Researcher: The target is a bacterial Trm112 family protein: MIDKELLAILACPDTRQPLALAGSDVIERINAAISAGTQKNVGGALVDTALEAGLVREDGARVYPIRDGIPVLLSEEGLPVSS

The starting antibody Fv is: VH: QVQLQQSGAELVKPGASVKLSCKASGYTDTSNRMYWVKQRPGQGLEWIGEINLVLGEANFNEKFKSKATLTVDKSSSTAYMQLSSLTSEDSAVYYCTRRLQFDYWGQGTLVTVSA VL: DIQMTQSPASLSVSVGETVTITCRASENAGDAFAWYQQKQGKSPQLLVYATDILADGVPSRFSGSGSGTQYSLKINSLQSEDFGSYYCQHKYKLPPTFGGGTKLEIK

In silico complex, binder last:
């Protein structure tokens, strides 16, 4: 699990906005889109693997995956949050 | 439930300084920034700056960089904004706000600068 | 800084009408665009974030849209509780500026 001090320094690679651990409702929303085959990342690739955890940008518009306990903080890997 | 409780109204003279407080209470999420917003009577909203509540680092709108100082007391979960060299242009309601899944705003602190 | 030009500045309408408020950004304002409602004497409250996602508890008659430099908030079938002031805000870069506001008044 990401500790509090590390979390405090993490930021969006594009906008530098702070990131926080995504709540279950955000993860479920992303995973529903993944399951429906409609979730693309910023790089344009279709995401086909459900998230266990993620970092949500403070404005709520982007989620960055956490895979094997490691944040994936690459601009193209960001997941736009849609309604 | 998170609440942001701001200090009471201030009546101050031109040239003075004032220190406003914003205390977080209730269940806290993982967000780590506090934001400050100015609203002059009958006017829109202006973003003043932000402070990292864990690290104590601040960023400002350039317009307010020489006017405002942001600090945090981590032990009391209280953020502070000091406004210096007050003029009538500084008369406004000042809000603190935090954001993650829900948007939290303090009730506002009215500052009146009057000779 | 990104300049936000919000229009109209004020609007007088009747309950049941449909209203559209617009914000034009001086440059690309990204996907992290927000709308706030402020009732007289109260703090602003978030209505829409991420351009088109409704905040919890916001009625479905509200909708947001836009990209690039043009963003809109639409209120279908206006209700009496919708009167007040509305503000847009971009969160694309520092400073995350607000629009000048729209006062929505009952006709």
């Amino acid at each position: 699990m990401i500790d509090k001090e590390l979390l405090a320094i993490l930021a969006c690679p594009d906008t530098r906005q702070p990131l926080a651990l995504a709540g279950s409702d955000v993860i479920e929303r992303i995973n529903a889109a993944i399951s429906a085959g409609t979730q693309k990342n910023v790089g344009g690739a279709l995401v086909d693997t459900a998230l266990e955890a993620g970092l949500v940008r403070e404005d709520g518009a982007r989620v960055y995956p956490i895979r094997d306990g490691i944040p994936v903080l690459l601009s193209e890997e960001g997941l736009p949050v849609s309604s | 439930q998170v609440q942001l409780q701001q200090s009471g109204a201030e009546l101050v003279k031109p040239g003075a300084s004032v220190k406003l407080s914003c205390k977080a209470s209730g269940y806290t999420d993982t967000s780590n920034r506090m934001y400050w917003v100015k609203q002059r009577p009958g006017q829109g909203l202006e973003w003043i700056g932000e402070i990292n509540l864990v690290l104590g680092e601040a960023n400002f709108n350039e317009k307010f960089k020489s006017k405002a100082t942001l600090t945090v007391d981590k032990s009391s979960s209280t953020a502070y904004m000091q406004l210096s060299s007050l003029t009538s242009e500084d008369s406004a309601v000042y809000y603190c706000t935090r954001r993650l899944q829900f948007d939290y705003w303090g009730q506002g602190t009215l500052v009146t600068v009057s000779a | 800084d990104i300049q936000m030009t919000q229009s109209p500045a004020s609007l007088s309408v009747s309950v049941g009408e449909t209203v559209t408020i617009t914000c034009r950004a001086s440059e690309n304002a990204g996907d992290a665009f927000a709308w706030y409602q402020q009732k007289q004497g109260k703090s602003p409250q978030l209505l829409v974030y991420a351009t088109d996602i409704l905040a919890d508890g916001v009625p479905s008659r509200f909708s947001g849209s836009g990209s690039g430099t043009q963003y809109s908030l639409k209120i279908n079938s206006l209700q009496s509780e919708d009167f007040g002031s509305y503000y847009c805000q971009h969160k694309y870069k520092l400073p995350p500026t607000f629009g000048g506001g729209t006062k929505l008044e009952i006709k």

Modeller: All structures and binding changes here are computed predictions, unconfirmed by measurement.

Researcher: Numbering each chain sequentially, with H: and L: for the antibody and no prefix for the target, what does L:K91S do in CDR-L3?

Modeller: Predicted affinity increases. Lysine rests against D59, whereas serine hydrogen-bonds to it and keeps the backbone bond to Q17. A small hydroxyl may fit better between these loop residues. This variant becomes the parent sequence.

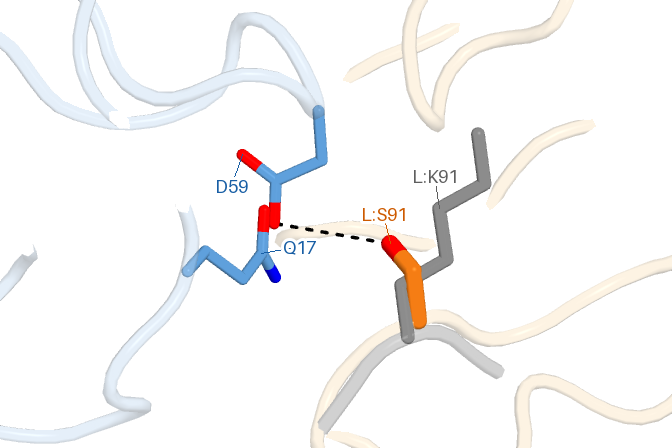
L:K91S beside Q17 and D59, with the old side chain gray, the new one orange and target residues blue. Dashes in these pictures mark polar contacts in a single prediction; only those that persist from model to model count as bonds in the text.

Researcher: What about H:Q101Y and H:F102R in CDR-H3, with L:I53N in CDR-L2?

Modeller: Predicted affinity is much higher. H:Q101 lies against D59, while tyrosine reaches V26, V56 and G60, hydrogen-bonds to D25 and pairs backbones with E58. H:F102 has no steady contact, but arginine forms a salt bridge with D25. L:N53 exchanges isoleucine's contacts with V81 and S82 for contact with S83 and a hydrogen bond to R29. The mutations share the credit, and all are carried forward.

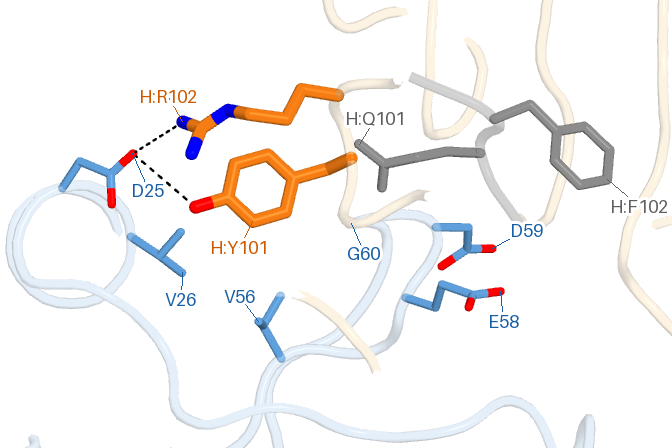
H:Q101Y and H:F102R near D25, V26, V56 and E58, with the old binder laid onto the new pose.

Researcher: And L:A29V in CDR-L1 with L:P96W in CDR-L3?

Modeller: The modelled interface improves. Neither L:A29 nor its replacement steadily touches the target, but tryptophan reaches Q17, which proline does not. Elsewhere, hydrogen bonds form from L:S91 to D59 and from L:N53 to the S83 backbone, while some heavy-chain contacts with P18 and E58 disappear. The broad ring plausibly helps, though its effect is not isolated. Both mutations join the parent sequence.

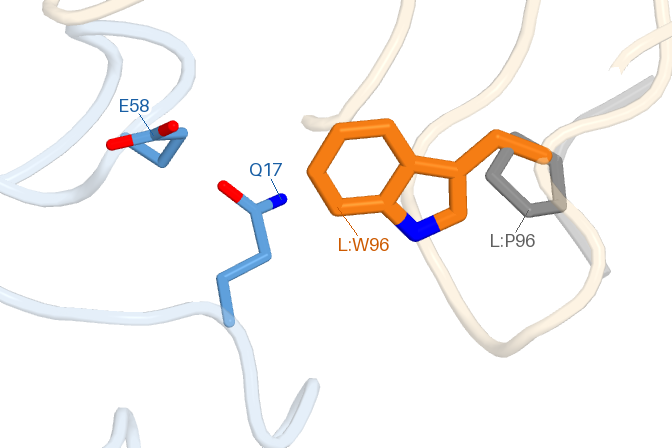
L:P96W with Q17 and E58.

Researcher: How do H:R99K and H:Y101W fare in CDR-H3?

Modeller: Predicted affinity is about the same. Lysine keeps arginine's contact with E58 but loses D59. Tryptophan preserves tyrosine's packing and backbone bond, touching D25 without hydrogen-bonding to it. This suggests that the ring matters more than the hydroxyl. The parent sequence stays.

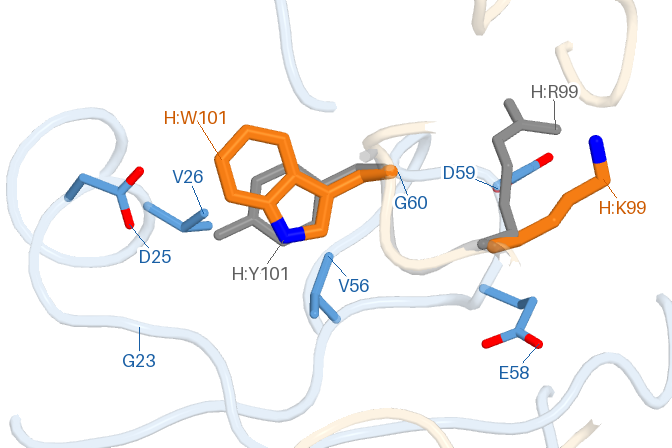
H:Y101W and H:R99K near D25, V26, V56, E58 and D59.

Researcher: What does H:N32A do in CDR-H1?

Modeller: It performs much like the parent sequence in silico and is not kept. Alanine sits against the helical residue A8 just as asparagine does, so the amide seems dispensable.

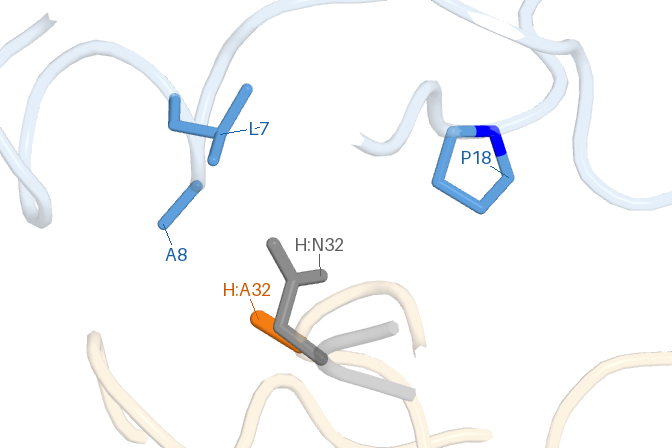
H:N32A with L7, A8 and P18.

Researcher: And L:S91N?

Modeller: Predicted affinity decreases. The backbone bond to Q17 survives, but serine's side-chain hydrogen bonds to Q17 and D59 give way to simple contact with Q17. Although also polar, the longer amide may have the wrong geometry for these partners. Serine stays.

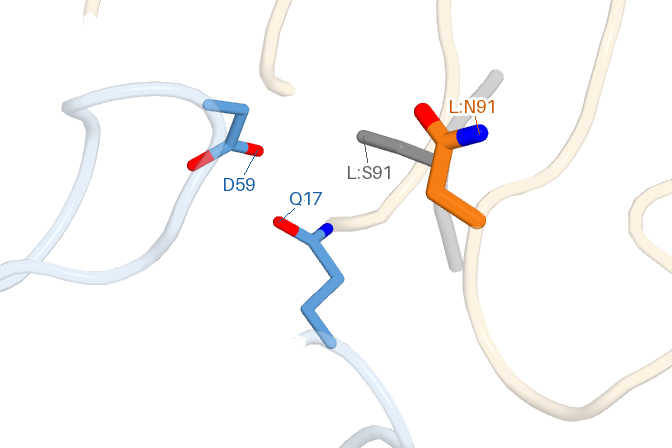
L:S91N beside Q17 and D59.

Researcher: What happens with L:N53R?

Modeller: There is little change in predicted affinity. Asparagine hydrogen-bonds to R29 and the backbones of V81 and S83. Arginine instead lies along V81 and S82, bringing its positive charge close to R29. That looks unfavorable, and the contacts do not clearly explain why it is tolerated. The parent sequence keeps asparagine.

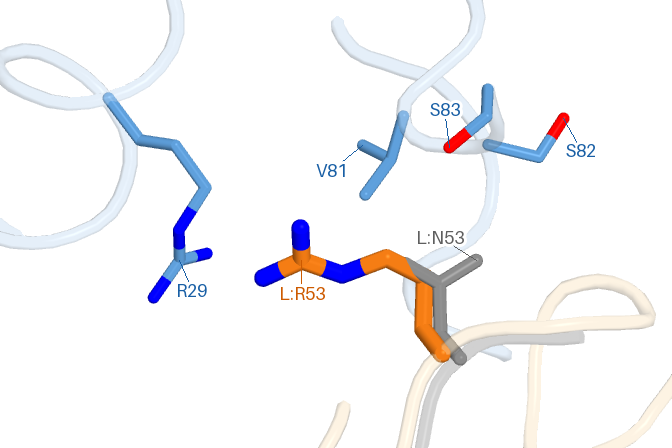
L:N53R with R29, V81, S82 and S83.

Researcher: How about H:L100F in CDR-H3 with L:S91R?

Modeller: This variant underperforms in silico. Phenylalanine adds V56 to leucine's contact with A20, and arginine trades serine's side-chain hydrogen bonds for a salt bridge with E58. However, H:Y101 loses its backbone bond to E58 and its contact with G60, and H:R102 loses its bridge to D25. The added bulk may displace CDR-H3, with either mutation possibly responsible. Neither is kept.

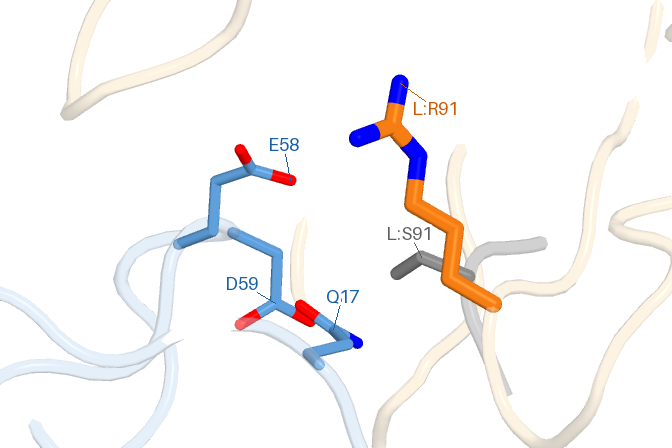
L:S91R with Q17, E58 and D59.

Researcher: What of H:S31D in CDR-H1, together with H:R99Y and L:S91L?

Modeller: Predicted affinity holds roughly level. H:D31 loses serine's hydrogen bond to E58, while H:Y99 makes a backbone bond to E58 in place of arginine's contacts with E58 and D59. L:L91 keeps the backbone bond to Q17 and leans on D59. The side-chain bonds of L:S91 therefore seem replaceable, at least in this combination. The parent sequence is unchanged.

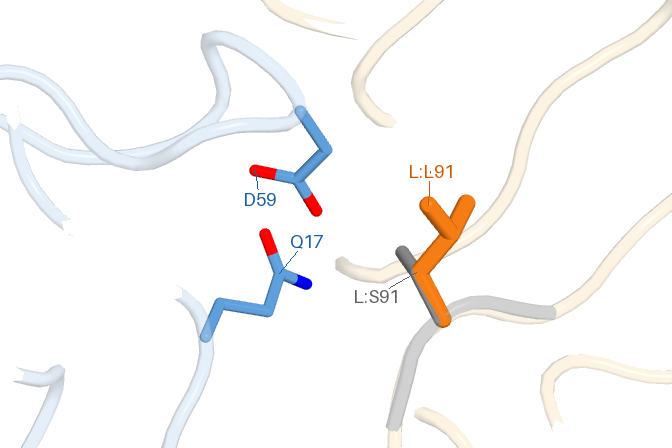
L:S91L beside Q17 and D59.

Researcher: And H:R102Y alone?

Modeller: Predicted affinity is far lower. Arginine pairs with D25 on a target helix, whereas neutral tyrosine finds no steady partner. As the only mutation, it gives the clearest sign that this charge pair matters. Arginine stays.

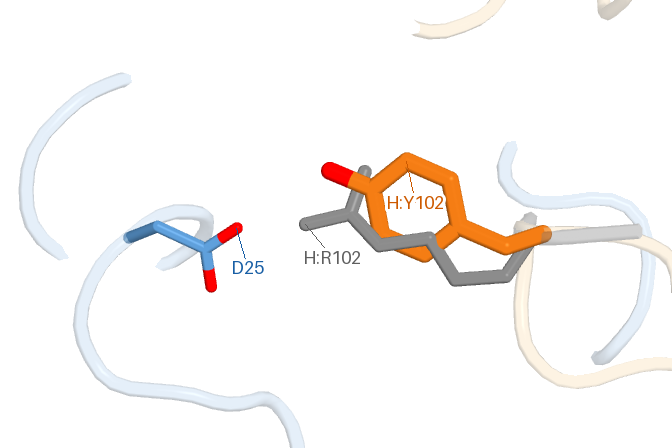
H:R102Y with D25.

Researcher: What do H:T30L in CDR-H1 and L:D31F in CDR-L1 do?

Modeller: The modelled interface deteriorates sharply. Threonine's hydrogen bond to the L21 backbone goes, leaving leucine grazing A20. Aspartate's salt bridges with R57 and R62 also go, and phenylalanine only brushes A61. Removing the counter-charge for those arginines is probably costly, but cannot be separated from the loss of threonine. Both mutations are dropped.

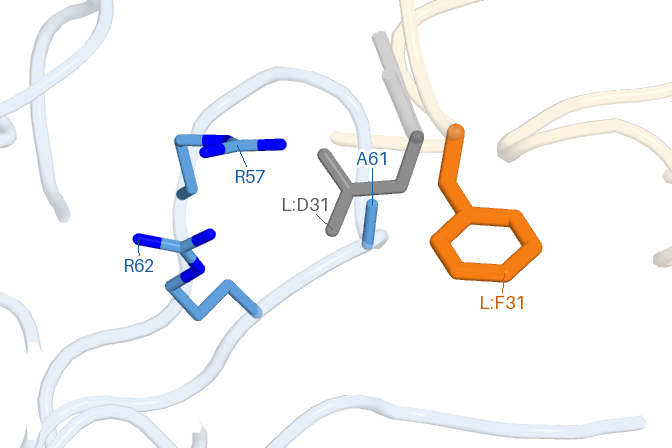
L:D31F with R57, A61 and R62.

Researcher: How about H:D29F and H:N32Y in CDR-H1, with H:R102H?

Modeller: Predicted affinity decreases greatly, so none is carried forward. Neither H:D29 nor phenylalanine steadily engages the target, and H:Y32 extends asparagine's A8 contact to K4 and L7. Histidine, shorter than arginine and mostly neutral, loses the D25 bridge. Given H:R102Y, that loss is the likeliest cause.

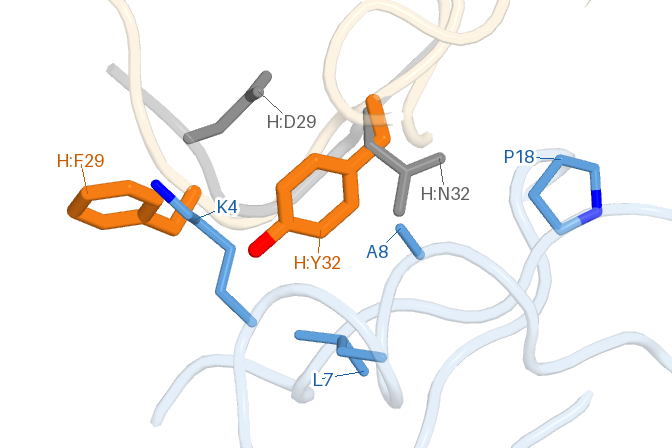
H:N32Y and H:D29F with K4, L7, A8 and P18.

Researcher: What about H:L55I in CDR-H2, H:Y101T, and L:K93L in CDR-L3?

Modeller: The combination underperforms the parent sequence in silico and is set aside. H:I55 gives up leucine's A8 contact and just skims I9, while L:L93 loses lysine's faint contact with T15. H:T101 only grazes E58 and G60, lacking tyrosine's packing and hydrogen bonds, and the neighboring bridge from H:R102 to D25 disappears. Threonine may be too small for this surface, though the other mutations could contribute.

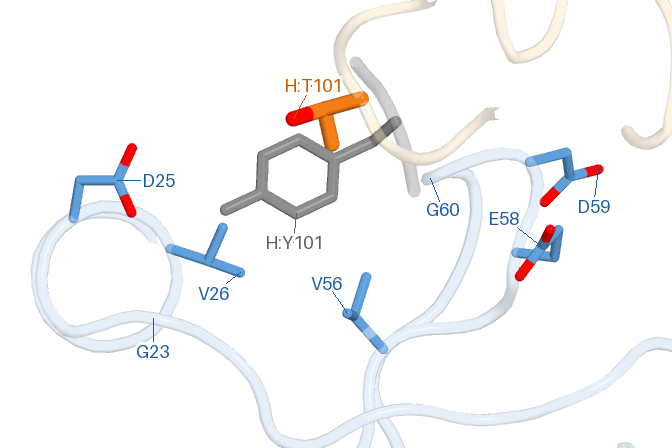
H:Y101T near D25, V26, V56, E58 and G60.

Researcher: And H:Y101Q, with L:D52H in CDR-L2?

Modeller: Predicted affinity is lower. L:D52 and histidine alike make only marginal contact with S83. Glutamine keeps the backbone bond to E58 but loses tyrosine's other contacts. The H:R102 bridge breaks again, as do the bonds from L:N53 to R29 and L:S91 to D59. The ring may help hold its neighbors in place. Neither mutation is adopted.

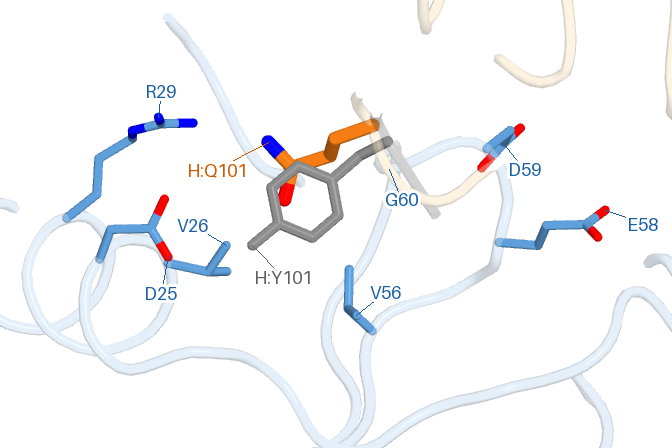
H:Y101Q near D25, V26, R29, V56 and E58.

Researcher: What does H:N52G do in CDR-H2?

Modeller: Predicted affinity is essentially unchanged. Glycine loses asparagine's hydrogen bond to the A8 backbone, and H:R33 loses its own bond there, so these bonds appear to contribute little. The parent sequence stands.

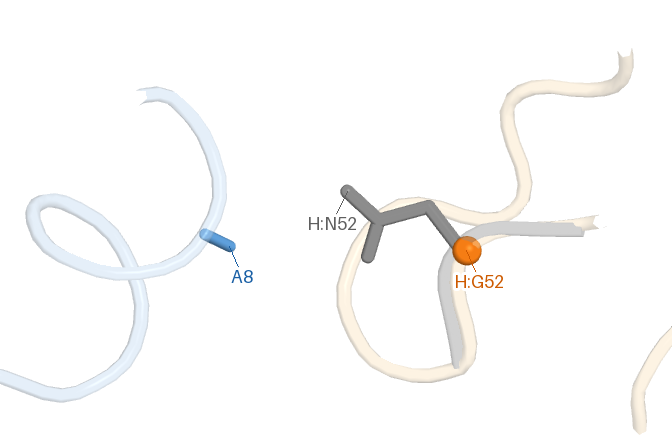
H:N52G beside A8.

Researcher: Which design is best overall?

Modeller: The variant with H:Q101Y, H:F102R, L:A29V, L:I53N, L:K91S and L:P96W, whose predicted affinity is far higher than the starting design's: VH: QVQLQQSGAELVKPGASVKLSCKASGYTDTSNRMYWVKQRPGQGLEWIGEINLVLGEANFNEKFKSKATLTVDKSSSTAYMQLSSLTSEDSAVYYCTRRLYRDYWGQGTLVTVSA VL: DIQMTQSPASLSVSVGETVTITCRASENVGDAFAWYQQKQGKSPQLLVYATDNLADGVPSRFSGSGSGTQYSLKINSLQSEDFGSYYCQHSYKLPWTFGGGTKLEIK

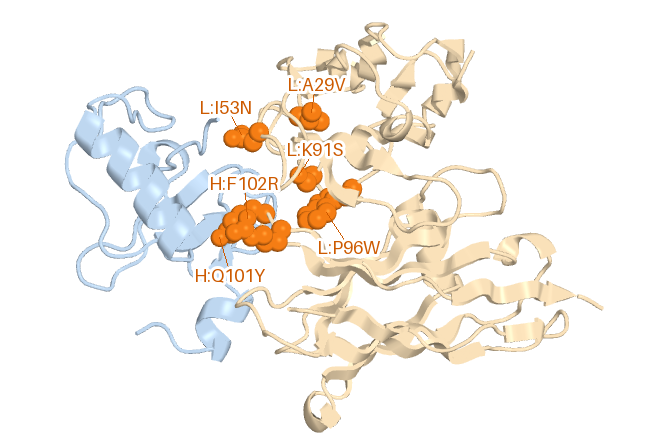
The final complex, with the target pale blue, the binder pale orange and side chains that differ from the start as orange spheres.

Researcher: What does this target want from a binder?

Modeller: The predictions favor arginine at H:102 to pair with D25, beside a large aromatic at H:101 that covers V26, V56 and G60 and pairs backbones with E58. They also favor serine at L:91, between Q17 and D59, although leucine is tolerated in one combination. Support for acidic L:D31 facing R57 and R62, hydrogen-bonding H:T30 at L21, and aromatic L:W96 against Q17 comes only from combined mutations.

There is some latitude at H:32, H:52 and L:53. The predictions disfavor removing the charged partners of D25, R57 and R62, shrinking H:101 to a polar non-aromatic residue, placing asparagine at L:91, and adding bulk that gains local contacts at the expense of those made by H:Y101 and H:R102.